# Designing a minibinder for a Streptomyces ATPase

Our target is an ATPase from Streptomyces, or possibly one domain of it.

Target sequence: MSDSAREGIDITRVFEAPRERVFEAWTTPEDFAAWYGADAEVPLDRVSMDVRPGGAWSLVIVVPGTEMPFHGVYREVIAPERLVFTLKDATAPADIEGEVVTATFTELGDRSTEVVFQQRGGNLTAEQYAAAEDGWEAFFDTLAHHLVL

Starting binder: SEEERRERERRRKLKQISFLLFRVITYLKNKLKRIRKASEDSDSDEVEDPLDRAKESFDDALEYILKLLLELQ

The predicted pose of the binder on its target:
């Protein structure tokens, strides 16, 4: 059933920035902390990013009452066009592999970059993927704002 | 227009609230699973203190989310 093909998240966005700048925003701790989590705080001093195949990354989204730690490993880093990394909530059981994020960056013009975003893993229900998609959409709205400052 | 800008910001905040609700519930579920498993693996009374901390964290996060909802008015 094609409308029930909720195997993950698929988002395509066009950002008003050069491809190299958009890729930098995904791969530089200062930039990433500024947009990941949208309005929620991501303390820069708790961001760790070893941006290379096999390198680990981690960060924490902080809201009153709780912290939401995330971590993963970069699988592919092909600057400035492709990034593949794993994404796991640090509170999930150790035997869950987590999700895989793929971002592909295509230059459409001098200040126009298309990002094709996918998240896969099969670890979430359809409702959970819908909520996670809302999260990524909010993150991308913040990234879009960040890139034109 | 200013109205269009306010409407876009409202939709963005609703998406953020949707995400936060999902993550807080997931976080609590995962914490409760770990508390229950620790209790099953041990014959100790250590369950009550971690459960109380989980309840307090949940209450604090819900209060924050409620404040965000009230700010949308």
């Amino acid at each position: 059933m094609s409308d029930s093909a909720r195997e993950g998240i698929d988002i395509t966005r066009v950002f008003e920035a050069p491809r190299e700048r958009v890729f930098e925003a995904w791969t530089t701790p200062e930039d990433f902390a500024a947009w990941y989590g949208a309005d929620a705080e991501v303390p820069l001093d708790r961001v760790s990013m070893d941006v290379r195949p096999g390198g680990a990354w981690s960060l924490v989204i902080v809201v009153p009452g709780t912290e939401m730690p995330f971590h993963g490993v970069y699988r592919e880093v092909i600057a400035p066009e492709r990034l593949v990394f794993t994404l796991k909530d640090a509170t999930a059981p150790a035997d869950i592999e987590g999700e895989v994020v793929t971002a592909t960056f295509t230059e459409l013009g001098d200040r126009s970059t298309e990002v094709v975003f996918q998240q896969r893993g099969g670890n979430l229900t359809a409702e959970q993927y819908a909520a996670a998609e809302d999260g990524w959409e909010a993150f991308f709205d913040t990234l879009a704002h960040h890139l034109v400052l | 227009s200013e109205e269009e800008r306010r409407e876009r910001e409202r939709r963005r905040k609703l998406k953020q609230i949707s995400f936060l609700l999902f993550r807080v519930i997931t976080y609590l579920k995962n914490k409760l699973k770990r508390i229950r498993k620790a209790s099953e693996d041990s014959d100790s009374d250590e369950v009550e203190d971690p459960l109380d901390r989980a309840k307090e964290s949940f209450d604090d996060a819900l209060e924050y989310i409620l404040k965000l909802l009230l700010e949308l008015q």

The structures and effects that follow all come from a predictive model, not from measurement, and real binding may differ.

## The face of the first helix

We begin with F19L. In the starting design, our template for now, F19 sits on the binder's first helix and rests against target I61, G135 and F139. One would expect this candidate to bind far more weakly than the template.

The model can no longer place the binder with confidence. Leucine is still hydrophobic, so greasiness alone seems insufficient here. A flat ring probably suits the space over a glycine, which has no side chain to get in the way.

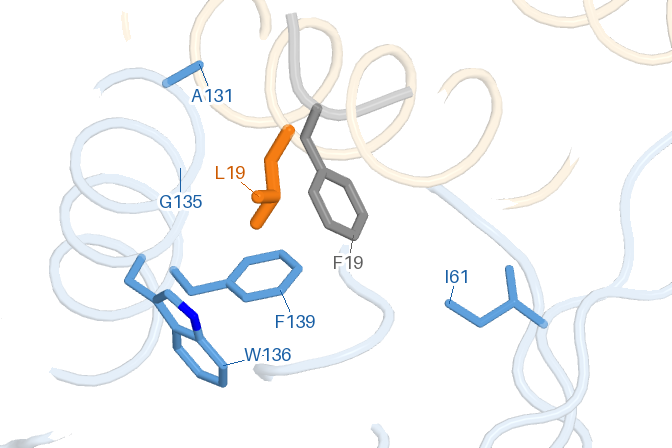
F19L beside target I61, A131, G135, W136 and F139, with the old side chain gray, the new one orange and target residues blue, as in all the close-ups. The close-ups each come from a single predicted structure, whose polar contacts are dashed; the discussion ignores those that don't recur across predictions.

Our next candidate combines R12H, F19K and S57Y. Binder R12 forms a salt bridge with target D39 and leans on D141, F19 is the ring we just met, and S57, on the second helix, hydrogen bonds to the backbone of target G65. Set against the template, its predicted binding is far inferior.

No reliable complex emerges. I suspect the lysine, which would put a charge on a nonpolar patch, but we cannot separate it from its companions.

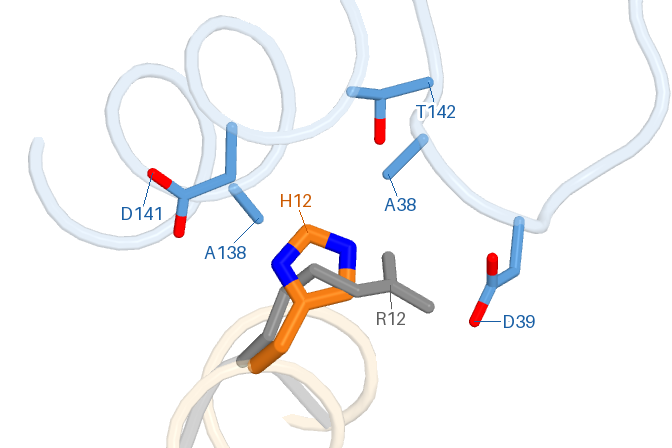
R12H near target A38, D39, A138, D141 and T142, with the candidate laid onto the earlier design's pose.

Now move along the first helix to R34T. This arginine only grazes target A90 and T91. Upon substitution, the complex is predicted to form about as readily as before.

Threonine makes no lasting contact, so the position appears to contribute little. We keep the template.

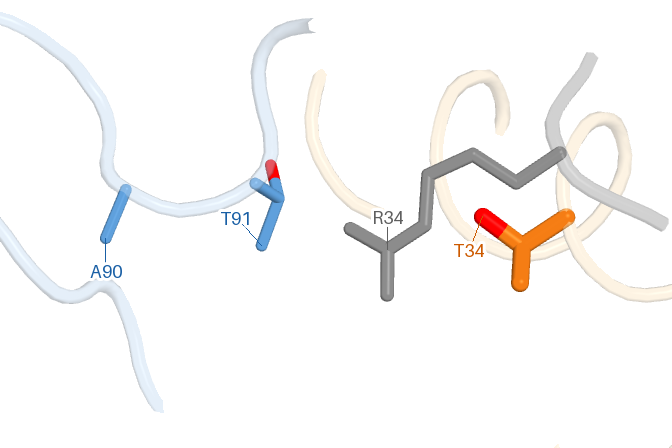
R34T with target A90 and T91.

Next come K15Y and Q16W together. Binder K15 lies against target D134 and E137, while Q16 hydrogen bonds to the backbone of target G37. The computed effect on binding is negative.

The binder's placement becomes uncertain. The pair removes a positive charge from beside acidic residues and adds two bulky rings, and either could be responsible.

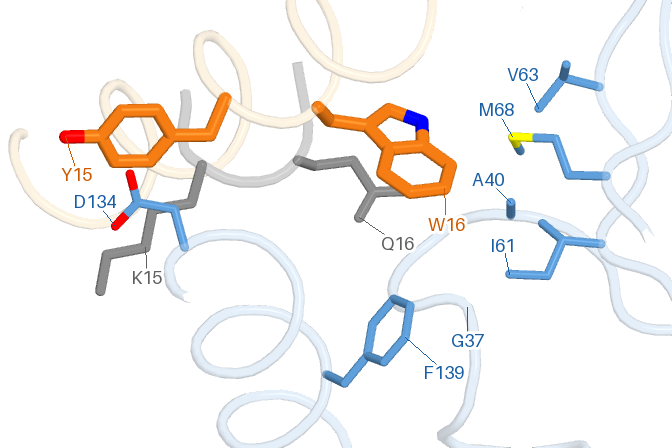
Q16W and K15Y among target G37, A40, I61, V63, M68, D134 and F139.

What about K13A? The binder's lysine just brushes target D39. According to the prediction, this substitution makes the binder worse at holding the target.

We get no dependable structure, and so light a contact hardly explains that. Perhaps the charge helps from a distance, since this part of the target is acidic.

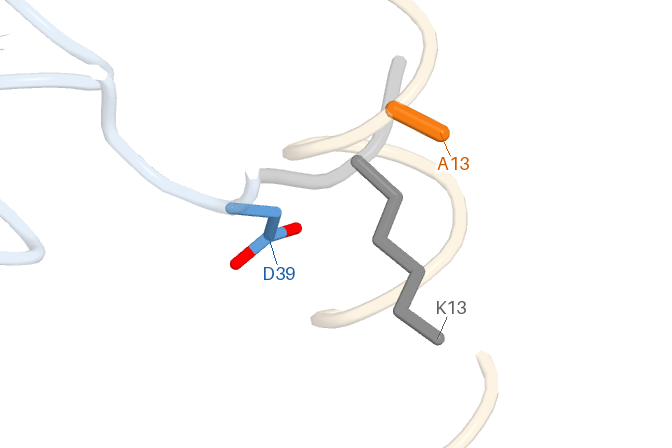
K13A with target D39.

## Position 22 and the edges of the interface

Here we take K15I, L20A and F22W at once. Binder K15 lies on target D134 and E137, L20 lightly touches V63 and M68, and F22 covers Q128, A131 and A132 on a target helix. One would expect a much looser hold on the target than the template has.

The model settles on no convincing arrangement. We have removed a charge, shortened a hydrophobic side chain and enlarged a ring, and this candidate cannot tell us which matters.

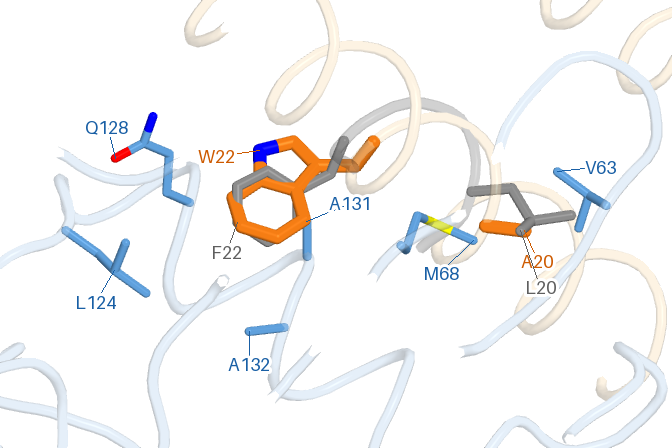
F22W and L20A near target V63, M68, L124, Q128, A131 and A132, with the candidate overlaid on the earlier design's pose.

So consider F22W alone, at that same patch of target Q128, A131 and A132. Compared with the template, its modelled binding is superior.

Tryptophan keeps those contacts and reaches target L124 as well. Small alanines plausibly leave room for a broader ring, which can cover more nonpolar surface. Elsewhere, binder R12 now meets target A138, binder Y27 meets T66, and binder E9 no longer sits close to the like charge of D39.

This becomes our template. It also suggests that the previous loss came from K15I, L20A or both.

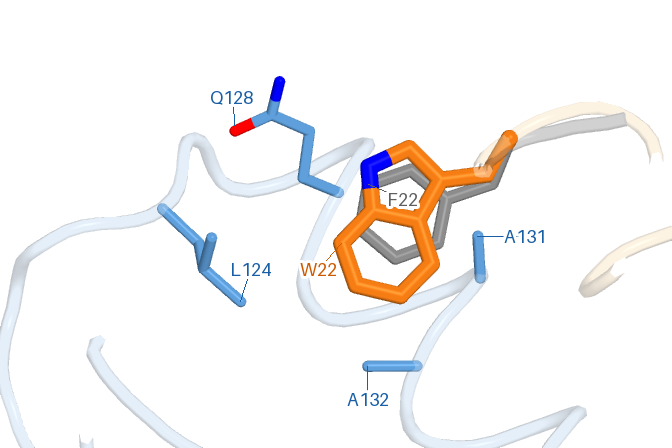
F22W against target L124, Q128, A131 and A132.

Now we pair R12H with D60E. Binder R12 has its salt bridge to target D39 and rests on A138 and D141, while D60, on the second helix, touches target G65. With these substitutions, the complex is predicted to form more readily.

H12 hydrogen bonds to both D39 and D141 and stays against A138. The longer E60 reaches target P64 as well as G65, although binder S57 loses its hydrogen bond to G65. Histidine may fit neatly between the aspartates, or glutamate may cover the loop better; the credit belongs to the pair. We carry both forward, noting that histidine at 12 was probably not what harmed its earlier combination.

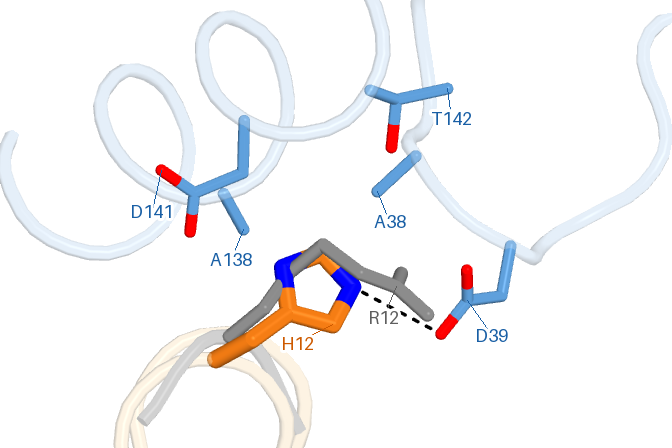
R12H among target A38, D39, A138, D141 and T142.

The next candidate has Q16L, S18D and Y27S. Binder Q16 hydrogen bonds to the backbone of target G37, S18 hydrogen bonds to D134, and Y27 lies on T66. The predicted effect on binding is positive.

L16 now rests on target D39. D18 touches A131 and D134, placing like charges close together, and S27 keeps only a faint contact with T66. Giving up hydrogen bonds and bringing acids together is no obvious recipe for improvement, so the contacts leave this result unexplained. All three substitutions enter the template.

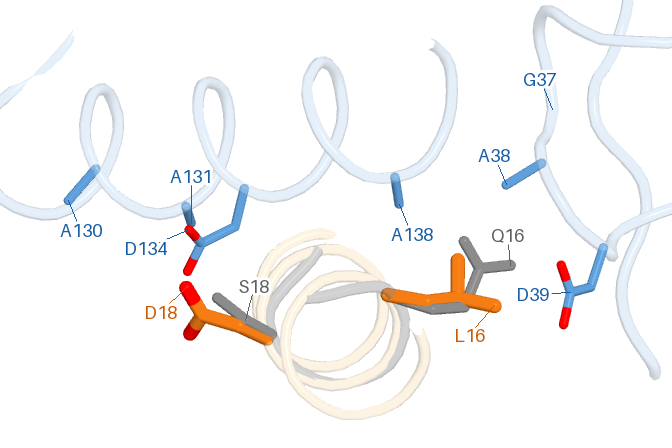
Q16L and S18D with target G37, A38, D39, A130, A131, D134 and A138.

## Around the target's P64 and G65 loop

We turn to V24L with A61D. Binder V24 skims target T66, and A61, on the second helix, skims P64, G65 and T66. The model says that this pair makes the binder much worse at holding the target.

No trustworthy complex is produced. Both side chains grow in what may be a tight space, and one also gains a charge.

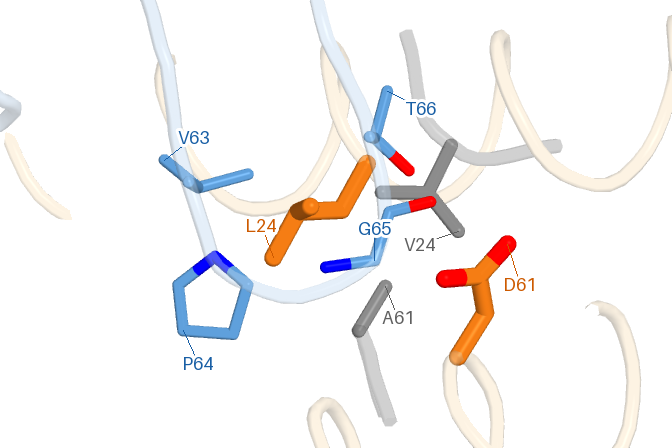
A61D and V24L beside target V63, P64, G65 and T66, with the candidate laid onto the earlier design's pose.

Take V24L and A61D again, and add F19Y. In the current template, F19 lies over target G135 and F139. One would expect this candidate to bind far more weakly than the template.

Its position on the target is again unresolved. Since the other two substitutions already do that, we learn little about tyrosine.

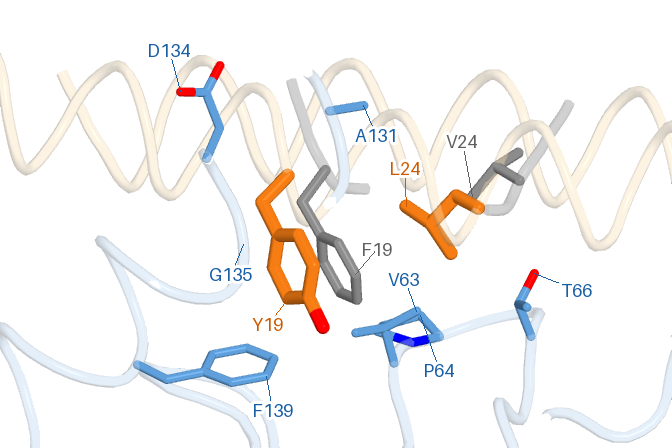
F19Y and V24L near target V63, P64, T66, A131, D134, G135 and F139, superimposed on the earlier design's pose.

Now try I17V, F19Y and A61D. Binder I17 has no persistent target contact, while F19 and A61 sit as just described. Against the template, computed binding is greatly inferior.

Once more there is no secure placement, this time with V24 intact. The substitution common to these three candidates is A61D.

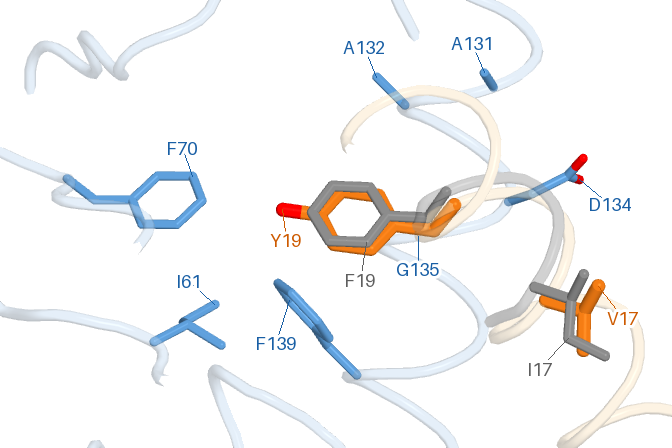
F19Y and I17V with target I61, F70, A131, A132, D134, G135 and F139.

Further along the second helix we have L70E, at a leucine that makes no regular contact with the target. Upon substitution, the modelled complex forms about as readily.

The glutamate also stays clear of the target, which probably explains why its charge is tolerated. A backbone hydrogen bond appears between binder A61 and target P64, without a clear benefit. The template stands.

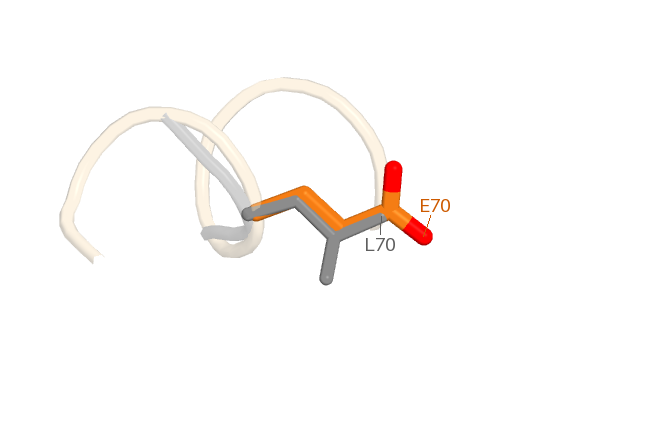
L70E, with no target residue close enough to be drawn.

Here is A61D by itself, replacing the alanine that skims target P64, G65 and T66. Its predicted effect on binding is strongly negative.

This substitution alone removes any confident placement, so it could account for all three earlier losses containing it, and V24L and I17V remain unjudged. The loop probably passes too close for a larger, charged group, which would have to shed water with no positive partner to compensate. A light contact can still mark a demanding position.

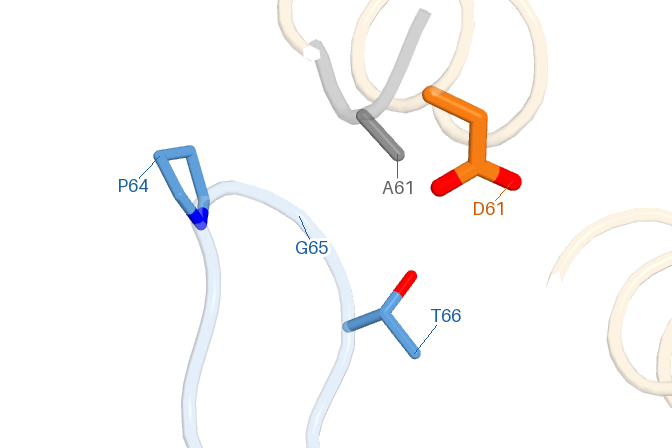
A61D beside target P64, G65 and T66, with the candidate overlaid on the earlier design's pose.

## Position 23 and the flanking contacts

Next we combine R23L, S27I and S44A. Binder R23 lies along target M68 and forms a salt bridge with D89, S27 grazes T66, and S44, in the binder's loop, has no stable target contact. According to the prediction, this candidate is far worse at holding the target.

This time we have a structure to inspect. L23 and I27 both touch target M68, but the salt bridge is gone, and binder W22 loses target L124. Binder T26 gains contact with target T91, and binder S57 and A61 hydrogen bond to the backbone of G65 and P64, respectively. Those gains evidently do not compensate. Leaving D89 without its partner is my leading explanation, though R23L is not isolated.

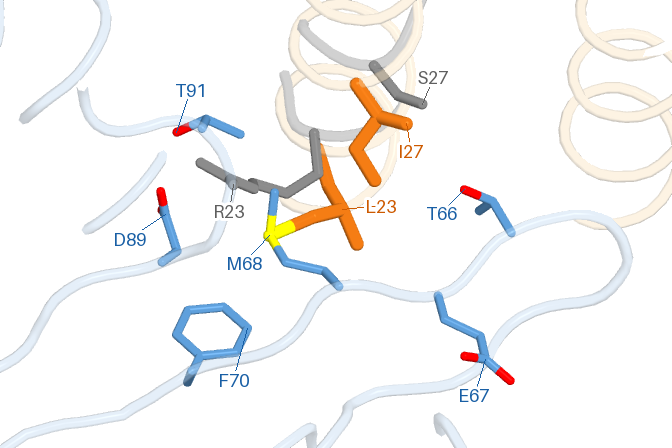
R23L and S27I among target T66, E67, M68, F70, D89 and T91.

Now F19Y appears with S57D. Binder F19 covers target G135 and F139, and S57 by this stage only brushes G65. One would expect this candidate to bind about as tightly as the template.

Y19 retains the phenylalanine's contacts, and D57 settles against G65, while binder L20 loses a contact with target M68. Position 19 seems to accept another aromatic ring, even one bearing a hydroxyl, although leucine did not serve. Neither substitution is carried forward.

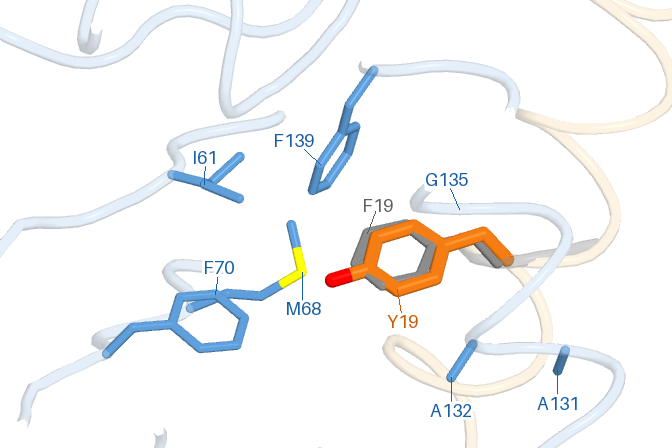
F19Y with target I61, M68, F70, A131, A132, G135 and F139.

We can look at S57D alone, at the serine beside target G65. Its predicted binding is essentially indistinguishable from the template's.

Aspartate again rests on G65, and we keep the serine. This suggests that F19Y was itself roughly neutral. Notice also that the same target loop tolerates aspartate at binder position 57 but not at 61, presumably because 57 is less enclosed.

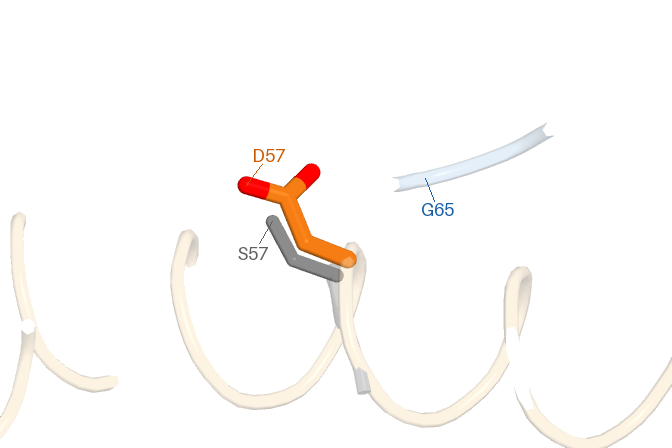
S57D with target G65.

The next candidate pairs D18S with E71R. Binder D18 touches target A131 and sits close to the like charge of D134, while E71 makes no sustained target contact. The complex is expected to form about as readily as before.

S18 regains its hydrogen bond to D134, and R71 stays away from the target. Binder L16 picks up target A38, and the backbone bond from binder A61 to target P64 appears again. Position 18 seems flexible, which hints that the earlier three-part gain owed more to Q16L or Y27S. The template is unchanged.

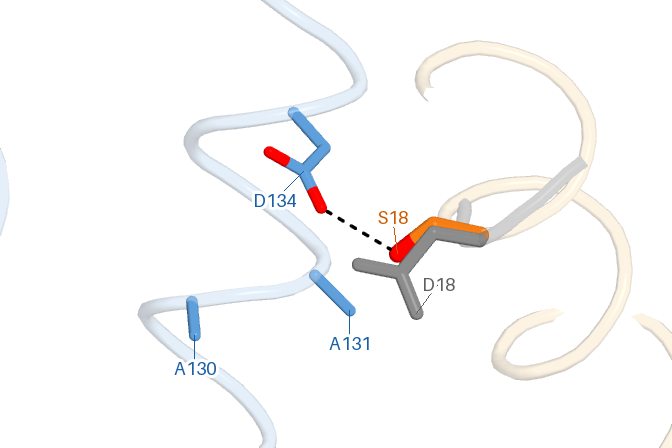
D18S beside target A130, A131 and D134.

Consider R23V, E60Q and Y64K. Binder R23 contacts target M68 and pairs with D89, E60 lies on P64 and G65, and Y64 covers V63 and P64. The computed effect on binding is strongly negative.

The model finds no reliable way to seat the binder. Valine cannot form the salt bridge, and lysine replaces a ring on a nonpolar surface. Either could be costly, and we cannot exclude a contribution from E60Q.

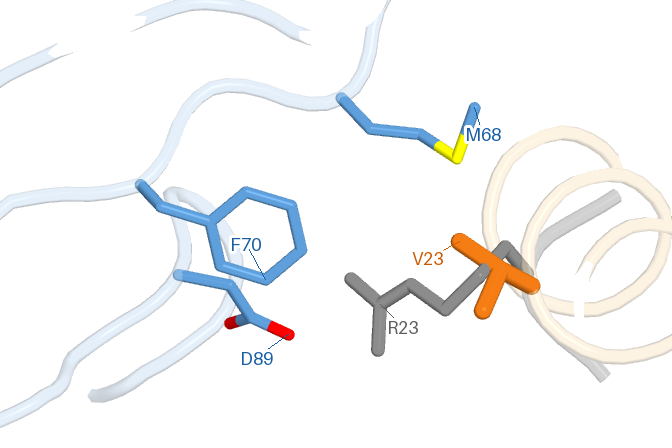
R23V near target M68, F70 and D89, with the candidate laid onto the earlier design's pose.

## The interface as a whole

Our best design carries R12H, Q16L, S18D, F22W, Y27S and D60E. Its complex is confidently modelled, and its predicted binding is far better than that of the starting design.

Final binder: SEEERRERERRHKLKLIDFLLWRVITSLKNKLKRIRKASEDSDSDEVEDPLDRAKESFDEALEYILKLLLELQ

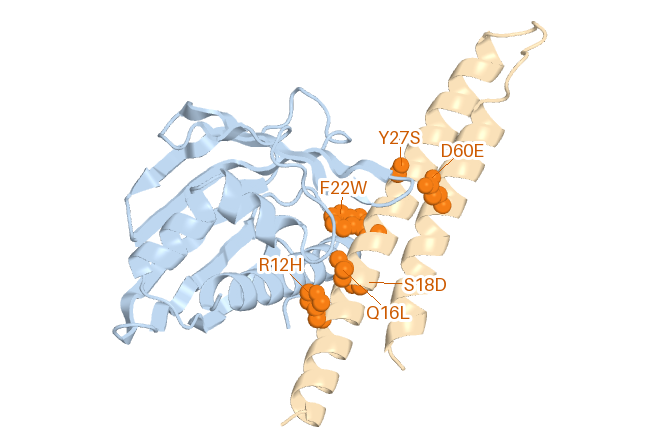
The whole final complex, with the target pale blue, the binder pale orange and the side chains that differ from the start as orange spheres.

So what does this target want? The predictions favor aromatic rings at the middle of the binder's first helix: phenylalanine or tyrosine at 19, over target G135 and F139, and tryptophan at 22, across target L124, Q128, A131 and A132. The tryptophan is the one gain we can assign to a single substitution.

Around those rings, they favor partners for the target's acids. Binder H12 hydrogen bonds to D39 and D141, K15 lies on D134 and E137 and forms a salt bridge with D141, and R23 pairs with D89. The favored design also has L16 on target D39, L20 on M68, N30 on T91, and E60 and Y64 along V63, P64 and G65. The evidence for these comes from combined substitutions or from contacts alone.

The predictions argue against leucine at binder position 19, alanine at 13 and aspartate at 61, where a small, uncharged side chain looks safest. Less directly, they discourage lysine at 19 and the removal of K15 or R23. For room to vary the binder, they point to positions 18, 34, 57, 70 and 71.